Fitting a nanobody to an Alistipes fibronectin type III domain

A site made largely of beta strands poses a mixed chemical problem. Its exposed backbone needs hydrogen-bond partners in the proper geometry, while hydrophobic, acidic and basic side chains lie close together. Here such a site, on a fibronectin type III domain-containing protein from Alistipes, is the target for a ranked series of nanobody variants. All structures and effects below are computed predictions, plausible but not verified by measurement.

Target: MKKLLPLLFLLLPVGCEVLEEDISHDRVPVVAPADKVSVAAGTVDFRWAAVEYATGYEFTAVSPSFAAAGRVVADTVIRADTLARRFGCRLSLPAGEYEWCVTGFNGGYKTPSEIRSLTVLPAEEPQEPSQSE

Starting nanobody: DVQLVESGGGLVQPGGSLRLSCAASGFTFSSYTVGWFRQAPGKEREFIGAINQVGNMSFYAVSEWGRFTISRDNSKNTLYLQMNSLRPEDTAVYYCAALTSNRRFGESYVDYWGQGTLVTVSS

The predicted pose of the binder on its target:
Amino acid sequence: MKKLLPLLFLLLPVGCEVLEEDISHDRVPVVAPADKVSVAAGTVDFRWAAVEYATGYEFTAVSPSFAAAGRVVADTVIRADTLARRFGCRLSLPAGEYEWCVTGFNGGYKTPSEIRSLTVLPAEEPQEPSQSE
Amino acid sequence: DVQLVESGGGLVQPGGSLRLSCAASGFTFSSYTVGWFRQAPGKEREFIGAINQVGNMSFYAVSEWGRFTISRDNSKNTLYLQMNSLRPEDTAVYYCAALTSNRRFGESYVDYWGQGTLVTVSS
């Protein structure tokens, strides 16, 4: 109590810290796409379910990877209504390699970043097979 | 004079579909992220989703995986919401909005509101 006791010192942080649930040990329930999946080029749906006590989600996607200092494809924040149970981002993606993650947050805490990977294949087109023979 | 005018609302049976349109005028439509909100009777207005300026990225915050699709046609200054497999709980006034941000979404991030169109899902 003493480090939070003075009313002026406690006017903001004690009330907010006491009221904010610590979600730093929770995980965002990712529904799609599966980690390390390959999908066709075009529109890709990224879907996840609510984290209890989160007030928003940060969605990030890069190509080819976070470690390679790749190109940022999406970097956005979705404020969540506490009644919403499902969230998503739909991106048009050309063929390539991607990594992505979703982080839930509230006023005091964030869920861990869990990086997933995705391979987007060239769109399937009608073609005569090349005759390599 | 900025206007956002929704149309396409009405009465539909459960399992039905509707396509809402929002015609924009009085501002540079293609420079805005635009989106949809709804307000069910007795509830606060909630964010449905948004689409970026060029239309290649859309976001959804209501249980609408695959049921709702947002699109835009910048040549017609028009935003769309395709709603499929409608349920009674989708009954609401639907609003289009021009958003202040392409990264943060919610009622606090709206420059311009439409007047709303009523969608009623009932047998």
């Amino acid at each position: 109590m003493k480090k939070l006791l003075p009313l002026l010192f406690l006017l903001l942080p004690v009330g907010c810290e006491v009221l904010e649930e610590d979600i730093s040990h929770d995980r965002v329930p990712v529904v799609a796409p599966a980690d390390k999946v390959s999908v066709a080029a075009g529109t890709v749906d990224f879907r996840w379910a609510a984290v209890e006590y989160a007030t928003g989600y940060e969605f990030t996607a890069v190509s080819p990877s976070f470690a390679a200092a790749g190109r940022v494809v999406a970097d956005t924040v979705i404020r969540a209504d506490t009644l919403a149970r499902r969230f998503g981002c739909r991106l048009s993606l050309p063929a390539g390699e991607y990594e992505w993650c979703v982080t839930g947050f509230n006023g005091g805490y964030k869920t861990p970043s869990e990086i997933r990977s995705l391979t987007v294949l060239p769109a399937e087109e009608p073609q005569e097979p090349s005759q390599s023979e | 004079d900025v206007q956002l005018v929704e149309s396409g609302g009405g009465l539909v049976q459960p399992g039905g579909s509707l396509r809402l349109s929002c015609a924009a005028s009085g501002f540079t439509f293609s420079s805005y992220t635009v989106g949809w909100f709804r307000q069910a009777p007795g509830k606060e207005r909630e964010f449905i989703g948004a689409i970026n300026q060029v239309g290649n990225m859309s976001f959804y915050a209501v249980s609408e995986w695959g049921r709702f699709t947002i699109s835009r046609d910048n040549s017609k200054n028009t935003l769309y919401l395709q709603m499929n497999s409608l349920r009674p709980e989708d009954t609401a006034v639907y609003y289009c909005a021009a958003l202040t941000s392409n990264r943060r979404f919610g009622e606090s991030y709206v420059d311009y509101w439409g007047q709303g169109t009523l969608v009623t899902v009932s047998s």

Residues are numbered sequentially along each chain, without an antibody numbering scheme. Each design makes one substitution in the binder and is compared with the parent sequence, meaning the best design so far.

In CDR2, N56 shares a backbone hydrogen bond with target S92. What does N56Y do?

Prediction: The effect is large and negative, and the binder can no longer be placed reliably. An aromatic ring may be too bulky here.

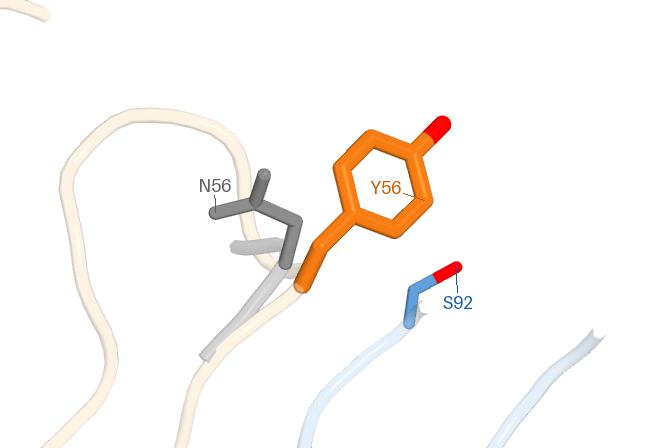
N56Y beside target S92, with the old side chain gray, the new one orange and the target's residues blue. Each close-up shows one of several predicted models, with close polar atoms joined by dashes; the discussion ignores those that don't recur across predictions.

Y109, in CDR3, has no consistent contact with the target. How does Y109V fare?

Prediction: The effect is neutral, so the parent sequence stays. Valine finds no steady partner either, which may explain the result, although binder F105 gains contact with target T76.

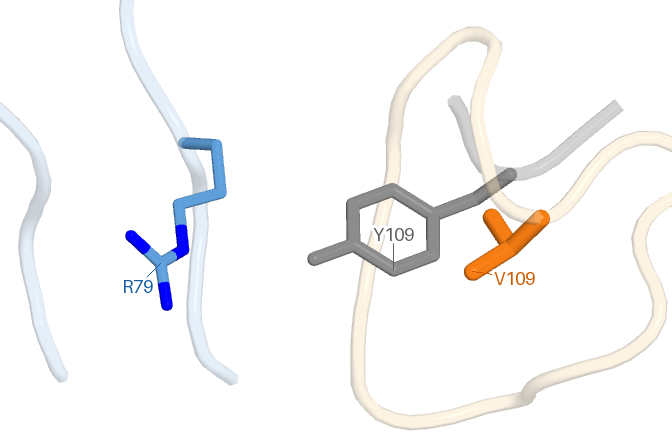
Y109V, shown with target R79.

M57, in CDR2, rests against target A74, C89 and L91. What happens with M57V?

Prediction: A strongly negative effect follows, with no dependable model of the complex. Valine is short and branched, and probably cannot reach across this hydrophobic patch as methionine does.

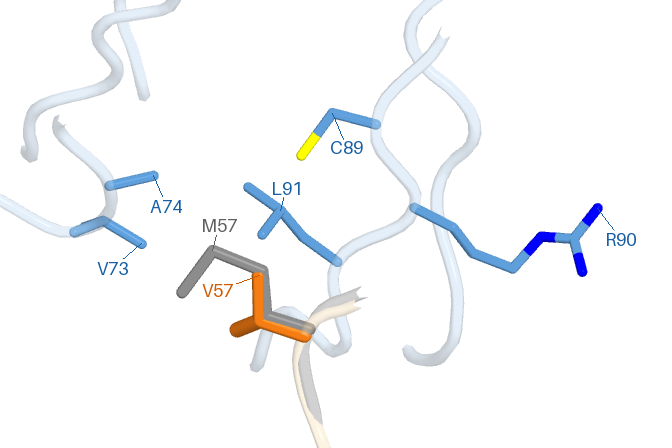
M57V laid onto the earlier design's pose, with target A74, C89 and L91.

What if M57P puts proline in place of the methionine that touches target A74, C89 and L91?

Prediction: The effect is negative, and the binder's position becomes uncertain. Proline also lacks methionine's reach, and its ring may distort the neighbouring backbone.

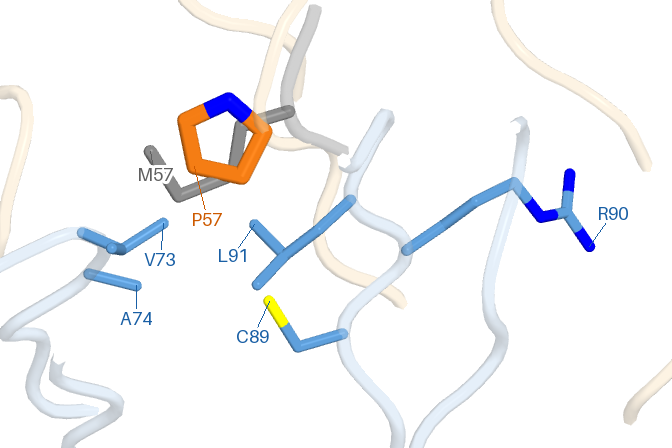
M57P near target A74, C89 and L91.

The binder's F59, also in CDR2, lies against target T76, I78 and C89. What comes of adding a hydroxyl with F59Y?

Prediction: The substitution has a negative effect and leaves no clear binding arrangement. A hydroxyl is costly to bury without a partner, and this largely nonpolar patch may offer none.

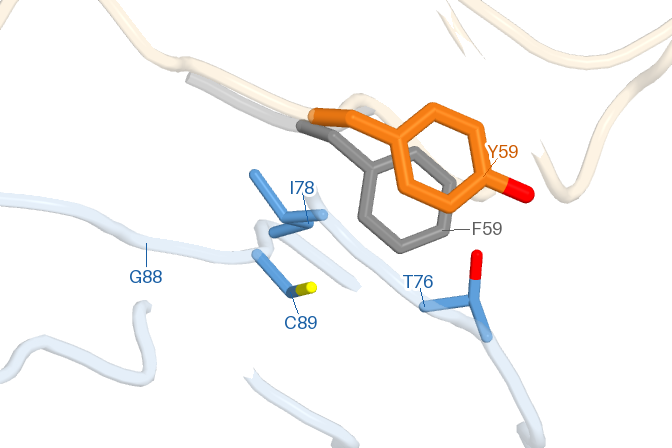
F59Y among target T76, I78, G88 and C89.

E107, in CDR3, makes no lasting contact with the target. How does E107S compare?

Prediction: The effect is large and positive, and E107S joins the parent sequence. Serine grazes target D81. Elsewhere, binder V62 gains contact with target R86, while binder Y60 loses its hydrogen bond to target R90. The likely benefit is the removal of a negative charge near D81, since like charges repel without touching.

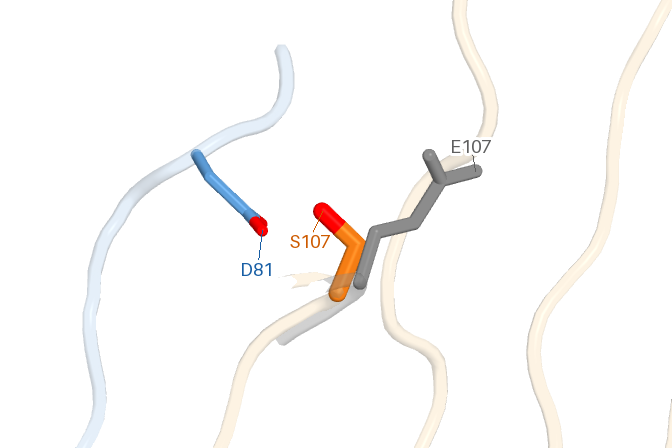
E107S beside target D81.

The backbone of S58, in CDR2, pairs with that of target R90. What does the extra methyl group of S58T do?

Prediction: Its effect is strongly negative. The backbone bond survives and binder Y60 gains contact with target G88 and C89, but binder W65 loses a hydrogen bond to the backbone of target F87. Branching may shift the paired strands, though the contacts do not fully explain so large a penalty.

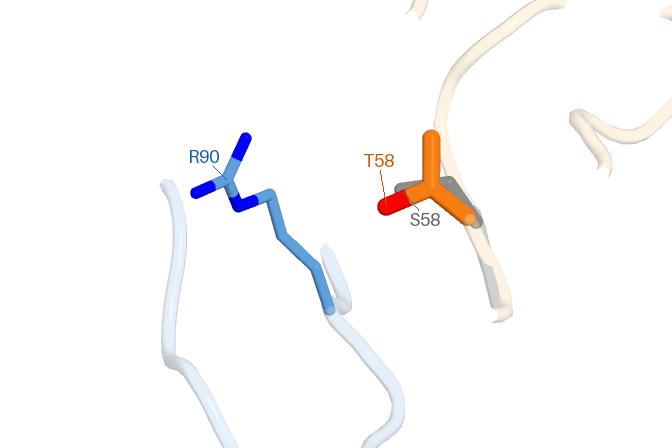
S58T beside target R90.

Back at N56, whose backbone bonds to target S92, what is the result of N56L?

Prediction: The effect is negative. Leucine keeps the bond and also leans on S92, but binder V62 loses contact with target R86. Taken with the tyrosine design, this suggests that the position prefers a compact polar side chain.

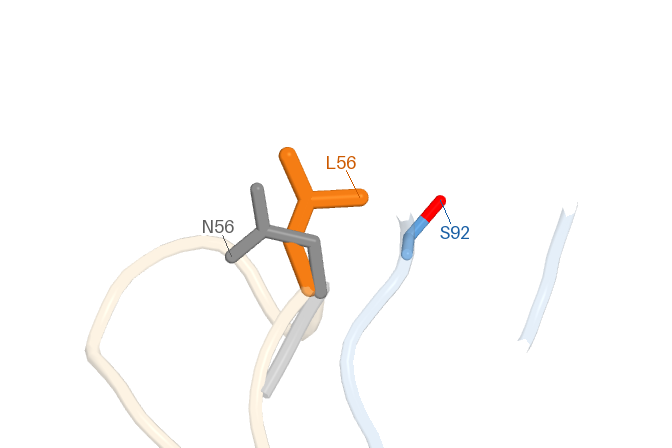
N56L beside target S92.

F59Q exchanges the binder's ring against target T76, I78 and C89 for an amide. How does the design respond?

Prediction: There is a large negative effect, and the model settles on no reliable complex. As with tyrosine, polarity seems unwelcome, and glutamine gives up the aromatic surface too.

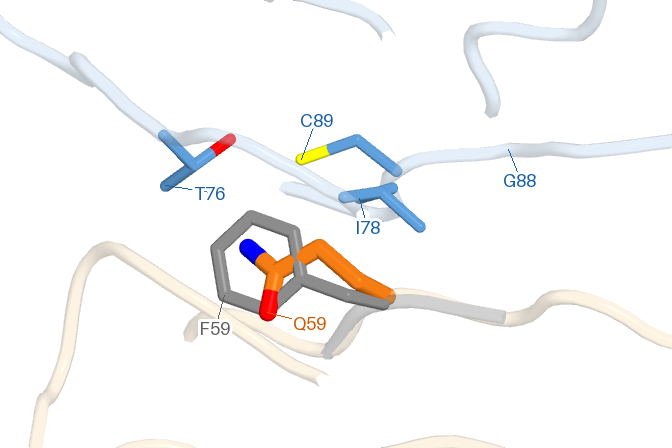
F59Q among target T76, I78, G88 and C89.

G106, in CDR3, just brushes target D81. What follows from G106A?

Prediction: The effect is strongly negative, leaving the binder's placement in doubt. Glycine permits backbone angles that other residues resist, so the loop may need that freedom, or may simply lack room for a methyl group.

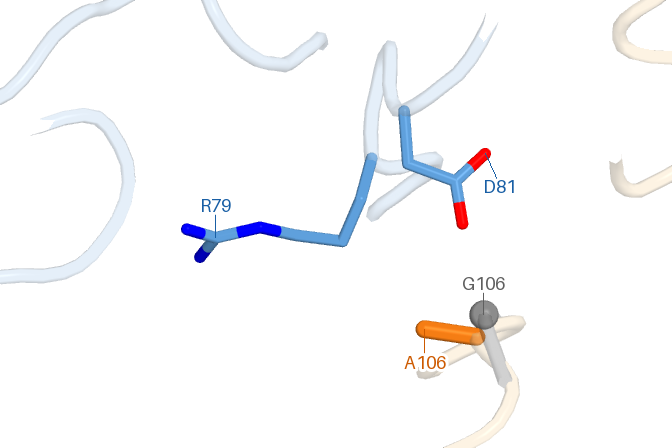
G106A laid onto the earlier design's pose, with target R79 and D81.

In the current parent sequence, Y109 lightly touches target R79. What does Y109W change?

Prediction: The effect is negative. Tryptophan does lie against R79, but binder W65 trades its contacts with target V31 and W48 for F87 and G88. That rearrangement may cost more than the local contact returns.

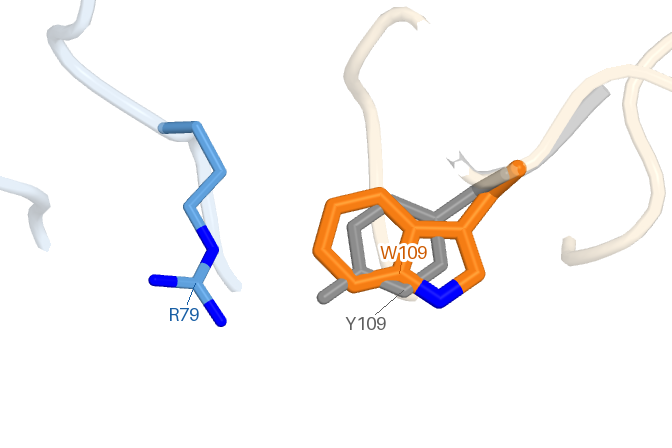
Y109W beside target R79.

R104, in CDR3, sits near target R79, another positive charge. How does R104E fare?

Prediction: The effect is positive, and R104E is carried forward alongside E107S. Glutamate forms a salt bridge with R79 and rests against both it and target V77. Turning repulsion into attraction is the probable reason.

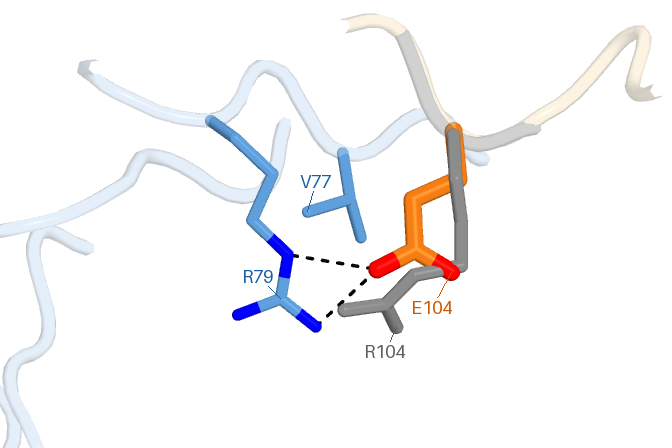
R104E with target V77 and R79.

R103, in CDR3, makes a salt bridge with target D75, hydrogen-bonds to that residue's backbone, and pairs its own backbone with target V77. What happens with R103G?

Prediction: A large negative effect results. Glycine instead makes a backbone bond with target R79. Binder M57 gains contacts, but binder F47 and V62 lose their hold on target I78 and R86, respectively. Without the arginine as an anchor, the loop appears to slip along the strand.

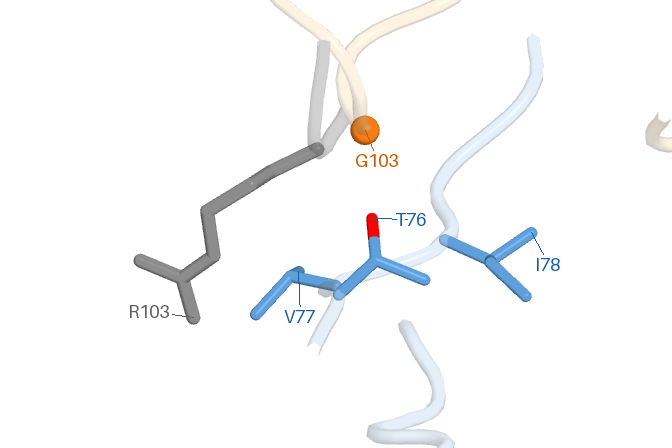
R103G with the old binder laid onto the new pose, near target T76, V77 and I78.

In the parent sequence as it now stands, M57 touches target L91. What does M57W do?

Prediction: The effect is strongly negative. Tryptophan reaches target T76, C89 and L91, while binder F59 leaves T76 for target W48, I78 and F87, and binder F47 and V62 lose contacts. The ring probably crowds its neighbours. With valine and proline also disfavored, this position seems to need a long, slim, flexible chain.

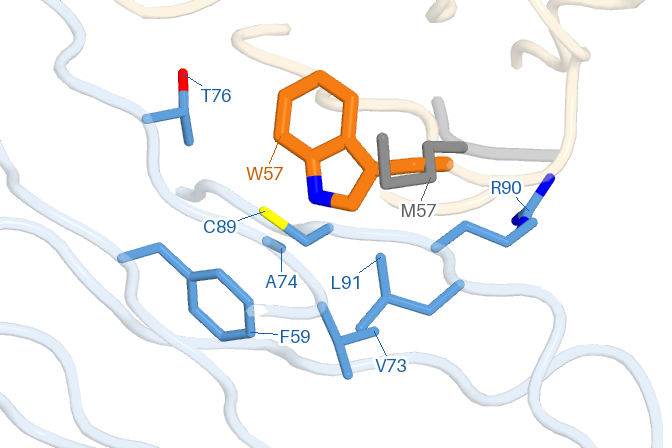
M57W among target A74, T76, C89 and L91.

Returning to the arginine that engages target D75 and V77, how does R103P compare?

Prediction: The effect is large and negative. Proline only skims V77, and although binder M57 gains contacts, binder F47, V62 and W65 lose some. Like glycine, proline cannot supply the salt bridge, which is the likely common cause. It also has no backbone NH to offer a strand.

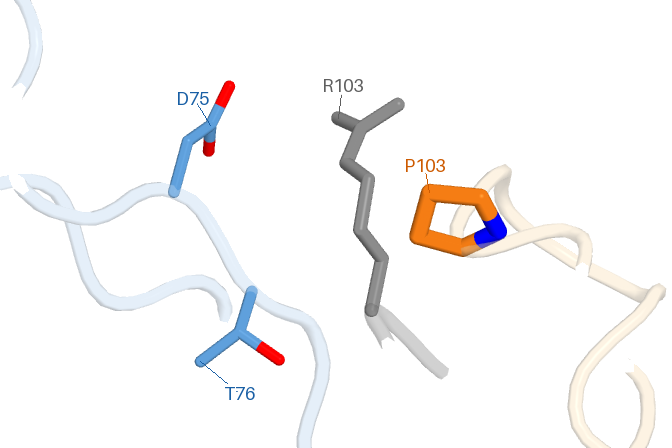
R103P near target D75 and T76.

F105, in CDR3, touches target T76 and forms backbone hydrogen bonds with target V77 and R79. What is the result of F105L?

Prediction: The effect is positive, and F105L enters the parent sequence. Leucine keeps those interactions and adds contact with target I78. Binder M57 now meets target C89, and binder F59 meets target I78 and the target's own F59. A smaller hydrophobic side chain may let the surfaces settle together more closely.

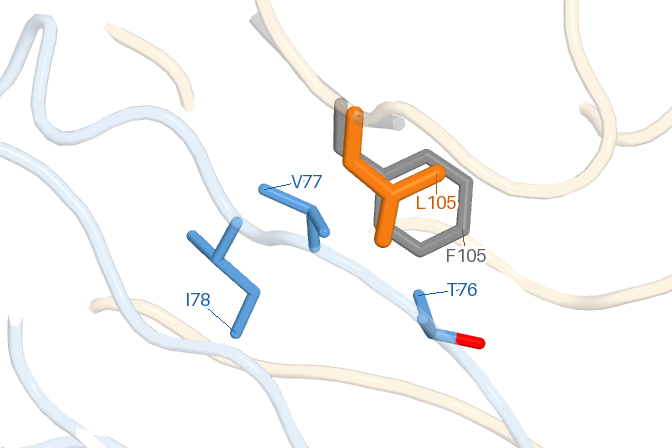
F105L with target T76, V77 and I78.

The best design overall combines R104E, F105L and E107S. It ranks far above the start, and its interface is predicted with confidence.

Final nanobody: DVQLVESGGGLVQPGGSLRLSCAASGFTFSSYTVGWFRQAPGKEREFIGAINQVGNMSFYAVSEWGRFTISRDNSKNTLYLQMNSLRPEDTAVYYCAALTSNRELGSSYVDYWGQGTLVTVSS

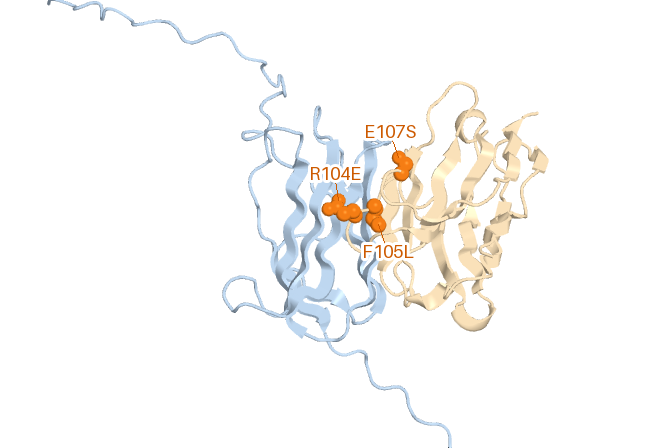
The final complex, with the target pale blue, the binder pale orange and the side chains that differ from the start as orange spheres.

The predictions favor a binder that pairs its backbone with the target's strands: binder N56, S58, Y60 and V62 with target S92, R90, G88 and R86, and binder R103 and L105 along target V77 to R79. Around these bonds they favor well-sized hydrophobic side chains, with flexible methionine at 57, phenylalanine at 59 and leucine at 105. Framework residues such as F47 and W65 add contacts, though no design varies them.

In CDR3, the predictions favor charges that suit their neighbours: arginine at 103 for target D75 and E58, glutamate at 104 for target R79, and neutral serine at 107 for target D81. They argue against like charges across the interface, added bulk at binder positions 56, 58, 106 and 109, short or ring-bearing side chains at 57, polar groups at 59, and glycine or proline at 103.